The binder covered a patch of an Htaa domain-containing protein from an unclassified Microbacterium. This surface was built mostly from helical segments and loops, with aromatic and methionine side chains lying beside arginines and aspartates. The binder was a 74-residue miniprotein that laid two helices against it.

Target sequence: MATSTLIWPIKRSFTTYVERMDDGQIDLTGGAIRQADNFLFPSAGDGRFAGSVTFSGHYGMLFLQITEIEIGASDRGMLLTVEDEDFTGGRRTLLDLQQPVDLFDGRSYPSPQLTTEGSELFFENYPAGSVFDPVRIRNE

Starting binder sequence: SKEEEIKELEEMIRFAENFLESLEAKYEKAKEEMKNSSDKEYYKIILKRYERAMPYIEKNLEKLKEMKKELESQ

The structures, and every verdict on whether a substitution helped, hurt or left binding alone, were computed rather than measured. Each variant was made from, and compared with, the best design so far, called the parent.

## Variant 1: E8D and F19L

On the binder's first helix, Glu8 touched target Ser13 and hydrogen-bonded to Thr16, while Phe19 sat among target His58, Met61, Leu62, Phe123 and Asn125. With E8D and F19L, the binder was predicted to bind far less avidly, and the parent stayed.

Asp8 formed a salt bridge with target Arg12, and binder Tyr56 gained contacts with target Asp22 and His58, but Leu19 kept only the backbone hydrogen bond to Asn125. Losing the ring's packing was the likelier cause, though neither substitution was tested alone.

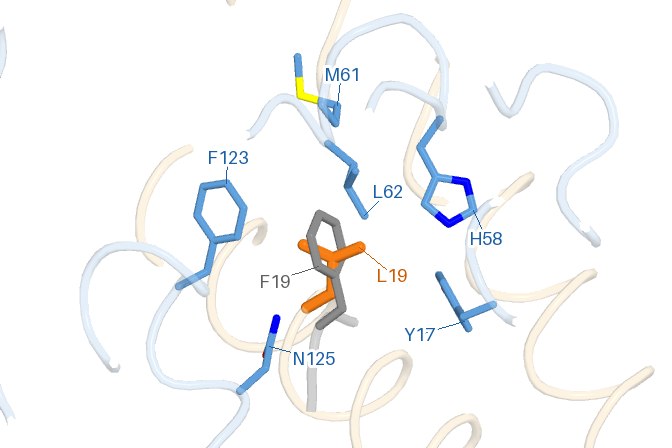
F19L among target Tyr17, His58, Met61, Leu62, Phe123 and Asn125, with the old side chain gray, the new one orange and target residues blue. The close-ups each come from a single predicted structure, whose polar contacts are dashed; the discussion ignores those that don't recur across predictions.

## Variant 2: N60H

Asn60, on the binder's second helix, only grazed target Tyr17, Arg20, Met21 and His58. The predicted effect of N60H was to improve binding, and this variant became the parent.

His60 packed against all four residues. The larger, flat imidazole probably filled space that the amide had left open, while remaining polar enough for these mixed surroundings.

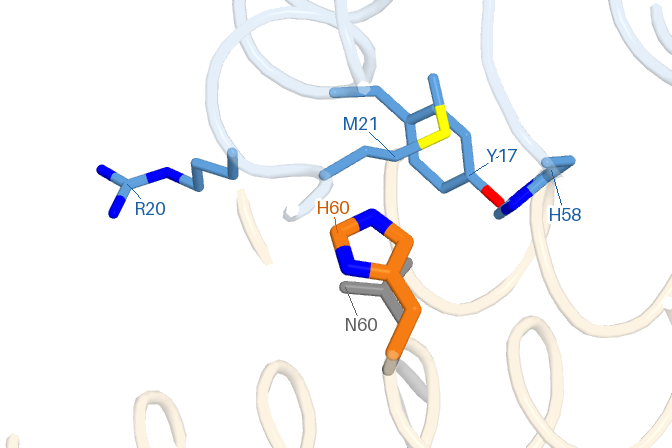
N60H with target Tyr17, Arg20, Met21 and His58.

## Variant 3: R52W

Binder Arg52, on the second helix, lay against target Tyr59. Computed affinity was about the same with R52W, so the parent was kept.

Trp52 made no consistent contact with the target. Giving up the tyrosine contact at no evident cost suggested that it contributed little.

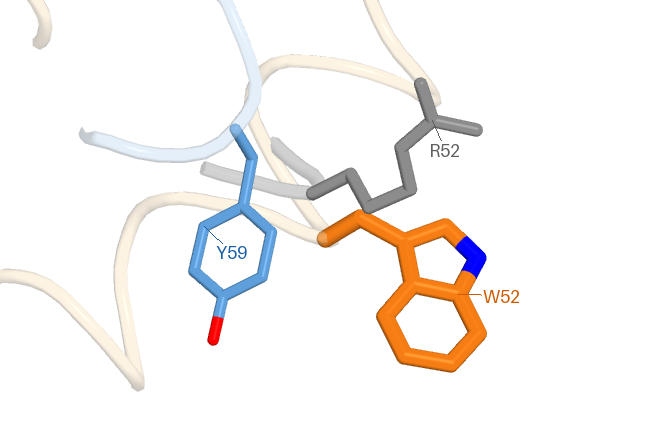
R52W with target Tyr59.

## Variant 4: R52L

The same arginine, resting on target Tyr59, was next replaced by leucine. Modelling showed essentially unaltered binding for R52L, which was not carried forward.

Leu52 still touched Tyr59, perhaps much as the arginine's aliphatic stem had. The positive charge seemed dispensable.

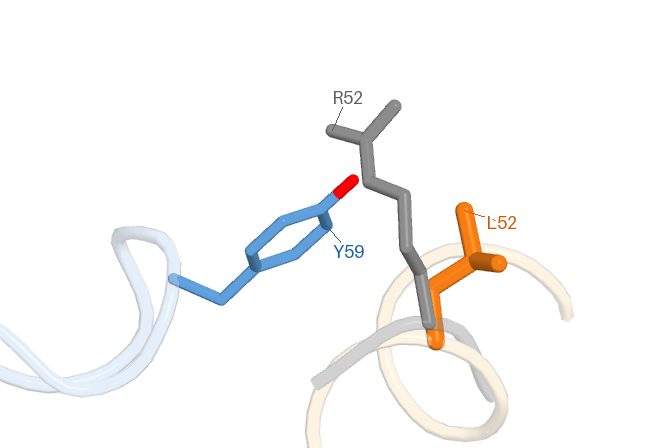
R52L with target Tyr59.

## Variant 5: Y56D

One turn along the binder helix, Tyr56 also leaned on target Tyr59. With Y56D applied, binding was expected to strengthen, and the variant became the parent.

Asp56 kept the Tyr59 contact and hydrogen-bonded to target His58, while binder Lys59 gained a salt bridge to target Asp22. These polar gains apparently outweighed the drawback of placing a carboxylate near the like charges of target Asp22 and Asp23.

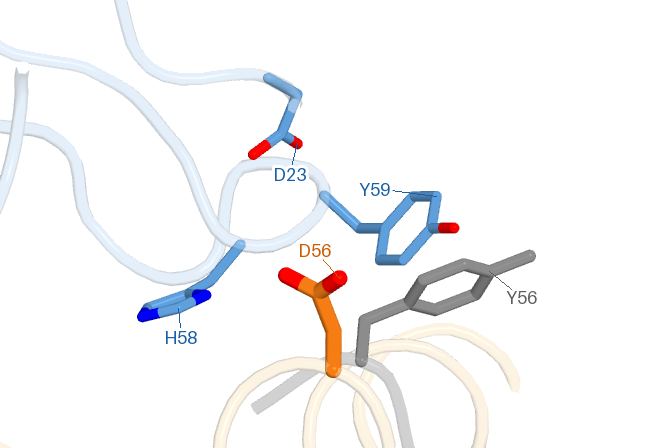
Y56D with target Asp23, His58 and Tyr59.

## Variant 6: F15L and N18G

On the first helix, binder Phe15 contacted target Phe14, Tyr17, Leu62, Asn125 and Tyr126, and binder Asn18 brushed Asn125. With F15L and N18G, the binder was predicted to hold the target less avidly, and both were discarded.

Gly18 still skimmed Asn125, but Leu15 no longer reached Leu62. Binder Phe19 exchanged target His58 and Met61 for Tyr17, and binder Met12 lost target Ser13. Leucine may have underfilled the aromatic site, and glycine may have loosened the helix; the two effects could not be separated.

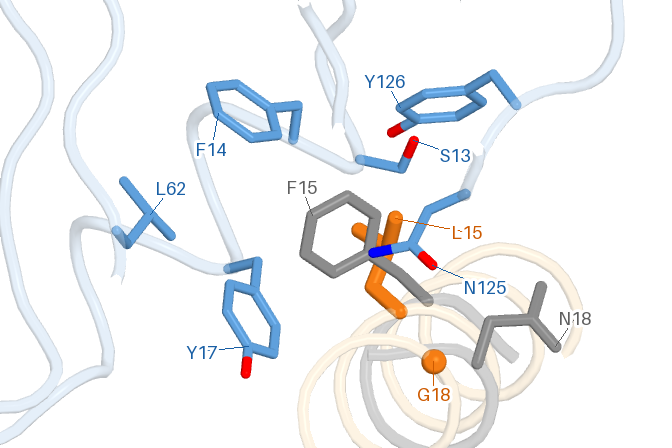
F15L and N18G with target Ser13, Phe14, Tyr17, Leu62, Asn125 and Tyr126.

## Variant 7: A16G and Y50H

Ala16, on the binder's first helix, touched target Tyr17, and Tyr50, on its second, touched target Met61. Relative to the parent, A16G and Y50H together improved predicted binding, and both were carried forward.

Gly16 had only a glancing contact with Tyr17, and His50 stayed on Met61. These contacts did not explain the gain, and neither substitution could be credited alone.

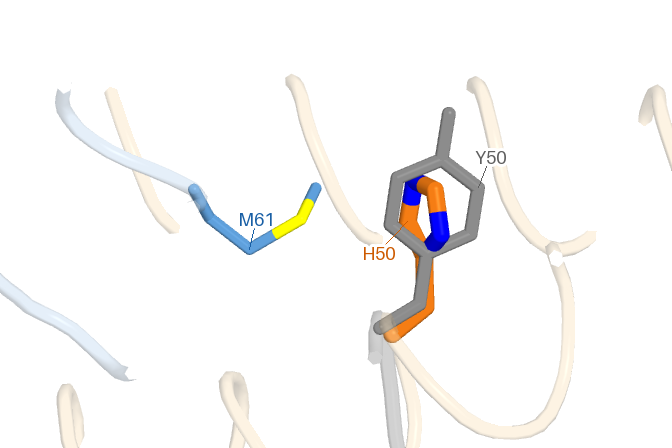
Y50H with target Met61.

## Variant 8: R52L

R52L was tried again in the updated parent, where binder Arg52 still lay on target Tyr59. Predicted affinity was roughly maintained, and the arginine stayed.

Leu52 preserved the contact, and binder Arg49 gained a hydrogen bond to the Tyr59 backbone without evident benefit. Position 52 again looked tolerant.

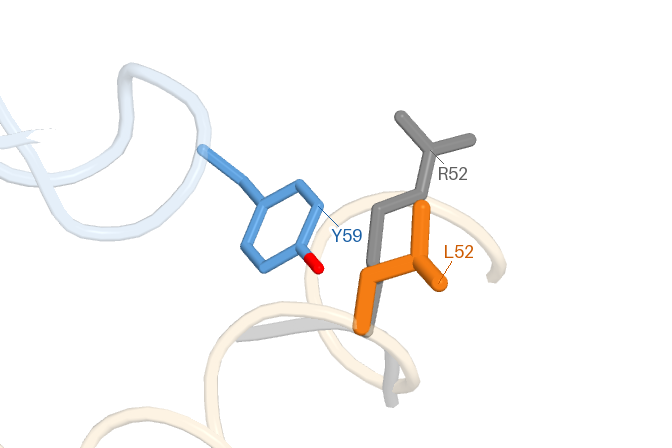
R52L beside target Tyr59.

## Variant 9: A53L

Binder Ala53, on the second helix, sat against target Met61. Modelling of A53L gave severely impaired binding, and the parent was retained.

Leu53 touched target His58 and Tyr59 as well as Met61, and binder Asn18 gained a hydrogen bond to the backbone of target Asn125. Added contacts were thus no guarantee of a better fit. One possibility was that leucine crowded the target loop where only a small side chain fitted comfortably.

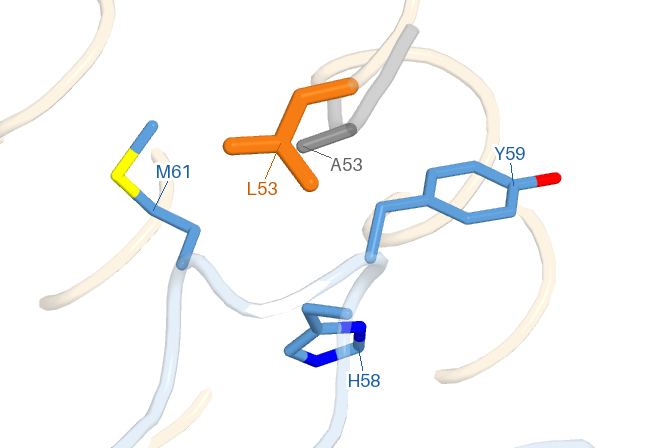
A53L with target His58, Tyr59 and Met61.

## Variant 10: I57H

Binder Ile57, a turn further on, packed against target His58. Once I57H was applied, the predicted association weakened greatly, so isoleucine was kept.

His57 still touched His58 and hydrogen-bonded to target Tyr17. However, binder Phe19 and Ala53 both lost target Met61, with Ala53 meeting Tyr59 instead. The polar ring probably disturbed neighbouring hydrophobic packing by more than a hydrogen bond could repay.

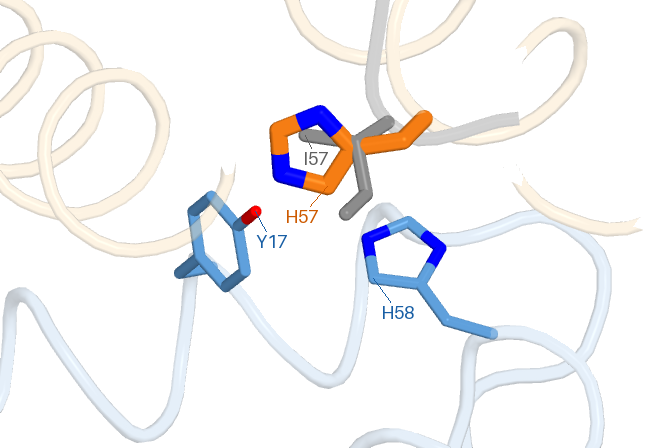
I57H with target Tyr17 and His58.

## Variant 11: E11D

On the first helix, binder Glu11 touched and hydrogen-bonded to target Ser13. With E11D, the binder was expected to bind much as before, and the parent stood.

The shorter Asp11 lost the hydrogen bond and scarcely reached the serine. That bond was probably worth little, as is common where water can take a partner's place.

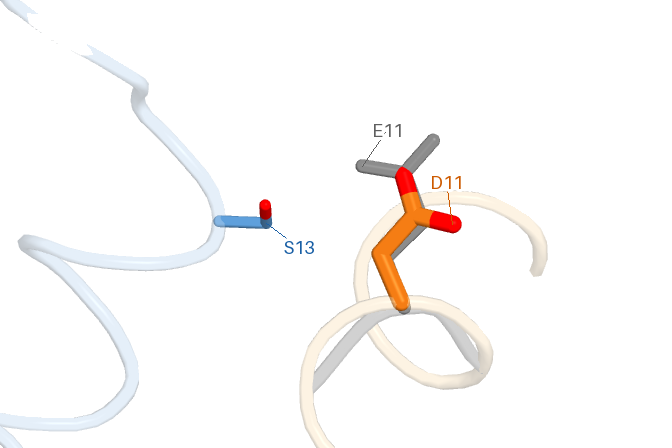
E11D with target Ser13.

## Variant 12: E58Q

Binder Glu58, on the second helix, had no lasting contact with the target. E58Q did essentially nothing to predicted binding and was not adopted.

Gln58 likewise found no steady partner, which presumably explained why removing the charge mattered so little.

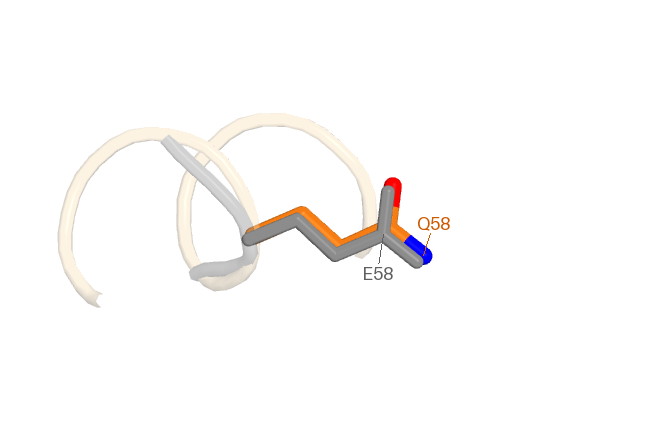
E58Q, with no target residue close enough to be drawn.

## Variant 13: M12Q

Binder Met12, on the first helix, lay across target Ser13, Thr16 and Tyr17. For M12Q, computed affinity held about level, and methionine stayed.

Gln12 kept those contacts and added a hydrogen bond to target Arg20. Its similar length seemed to preserve the fit, and the new bond may only have offset the cost of partly burying an amide.

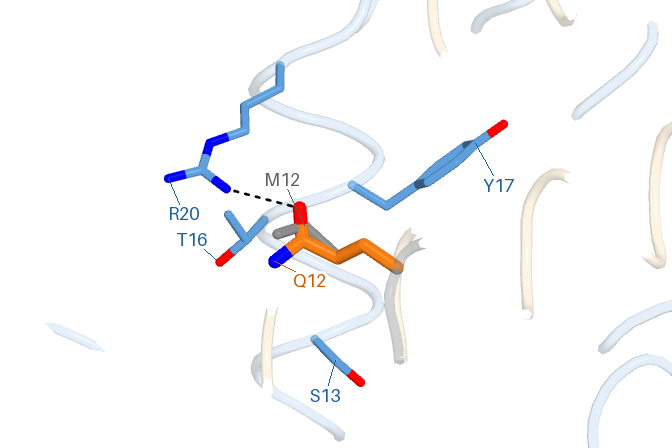
M12Q with target Ser13, Thr16, Tyr17 and Arg20.

## Variant 14: K59N

Binder Lys59, on the second helix, formed a salt bridge with target Asp22. Modelled binding was essentially unaltered by K59N, and the parent was kept.

Asn59 made only marginal contact with Asp22. The bridge therefore looked dispensable, and unlikely to have been the main benefit of Y56D.

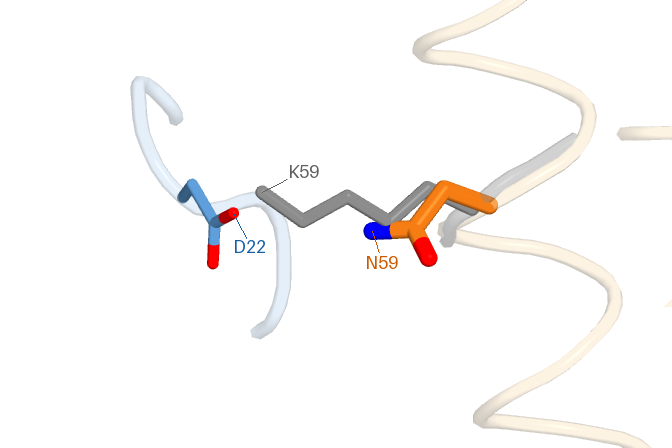
K59N with target Asp22.

## Variant 15: L23V

Binder Leu23, on the first helix, rested on target Met61. With L23V applied, binding was predicted to persist about unchanged, and leucine was retained.

Val23 still reached Met61, although binder Arg49 lost its contact there, and binder Glu8 gained packing against target Arg12. A smaller aliphatic side chain appeared sufficient.

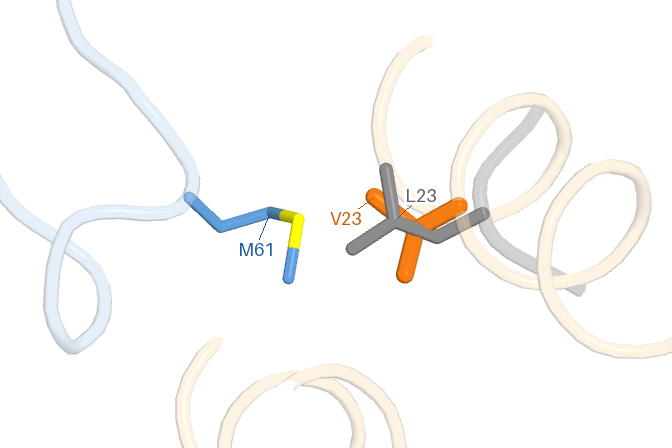
L23V with target Met61.

## Variant 16: E8S

In this parent, binder Glu8 formed a salt bridge with target Arg12 and touched Ser13. With E8S, the binder was predicted to bind about as avidly as before, and the parent remained.

Ser8 lost the bridge and only grazed Ser13, while binder Asn18 gained a hydrogen bond to the backbone of target Asn125. This tolerance pointed toward F19L as the damaging half of the first variant, without proving it.

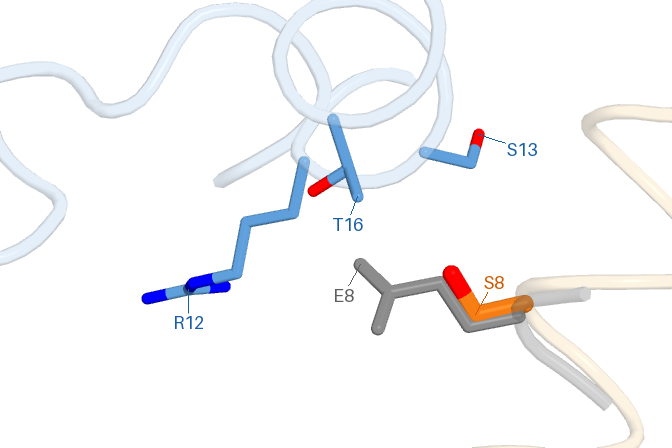
E8S with target Arg12, Ser13 and Thr16.

## The final design

The best design was variant 7, carrying A16G, Y50H, Y56D and N60H. Its predicted binding was far better than the starting design's, and its interface was modelled with confidence.

Final binder sequence: SKEEEIKELEEMIRFGENFLESLEAKYEKAKEEMKNSSDKEYYKIILKRHERAMPDIEKHLEKLKEMKKELESQ

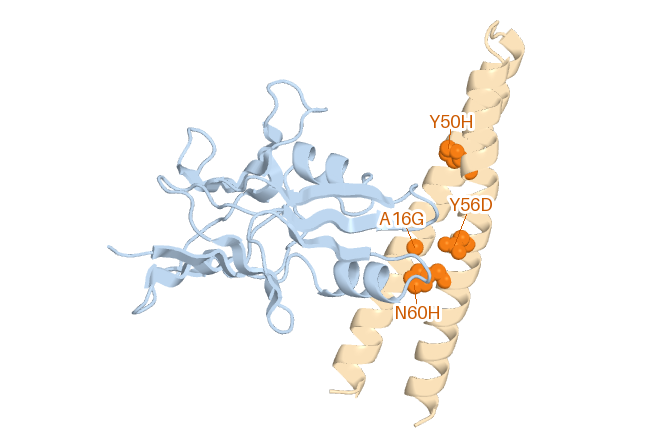
The whole final complex, with the target pale blue, the binder pale orange and the side chains that differ from the start as orange spheres.

## What this target wants from a binder

On the binder's first helix, the predictions favored keeping phenylalanine at positions 15 and 19. Phe15 lay against target Phe14, Tyr17, Leu62 and Tyr126, and Phe19 against target His58, Met61, Leu62 and Phe123. Leucine fared worse at both, though each time alongside another substitution.

On the second helix, they favored a small residue at 53, against target Met61, and an aliphatic one at 57, against target His58; leucine at 53 and histidine at 57 were the clearest single substitutions to avoid. The gains traceable to one substitution came from histidine at 60, fitted among target Tyr17, Arg20, Met21 and His58, and from aspartate at 56, a short hydrogen-bonding partner for His58. Binder Gly16 and His50 were favored as a pair, for reasons that remained unclear.

Binder positions 8, 11, 12, 23, 52, 58 and 59 tolerated the single substitutions tried. Overall, the predictions favored well-fitted side chains around target Tyr17, His58 and Met61, and depended little on individual salt bridges to target Arg12 or Asp22.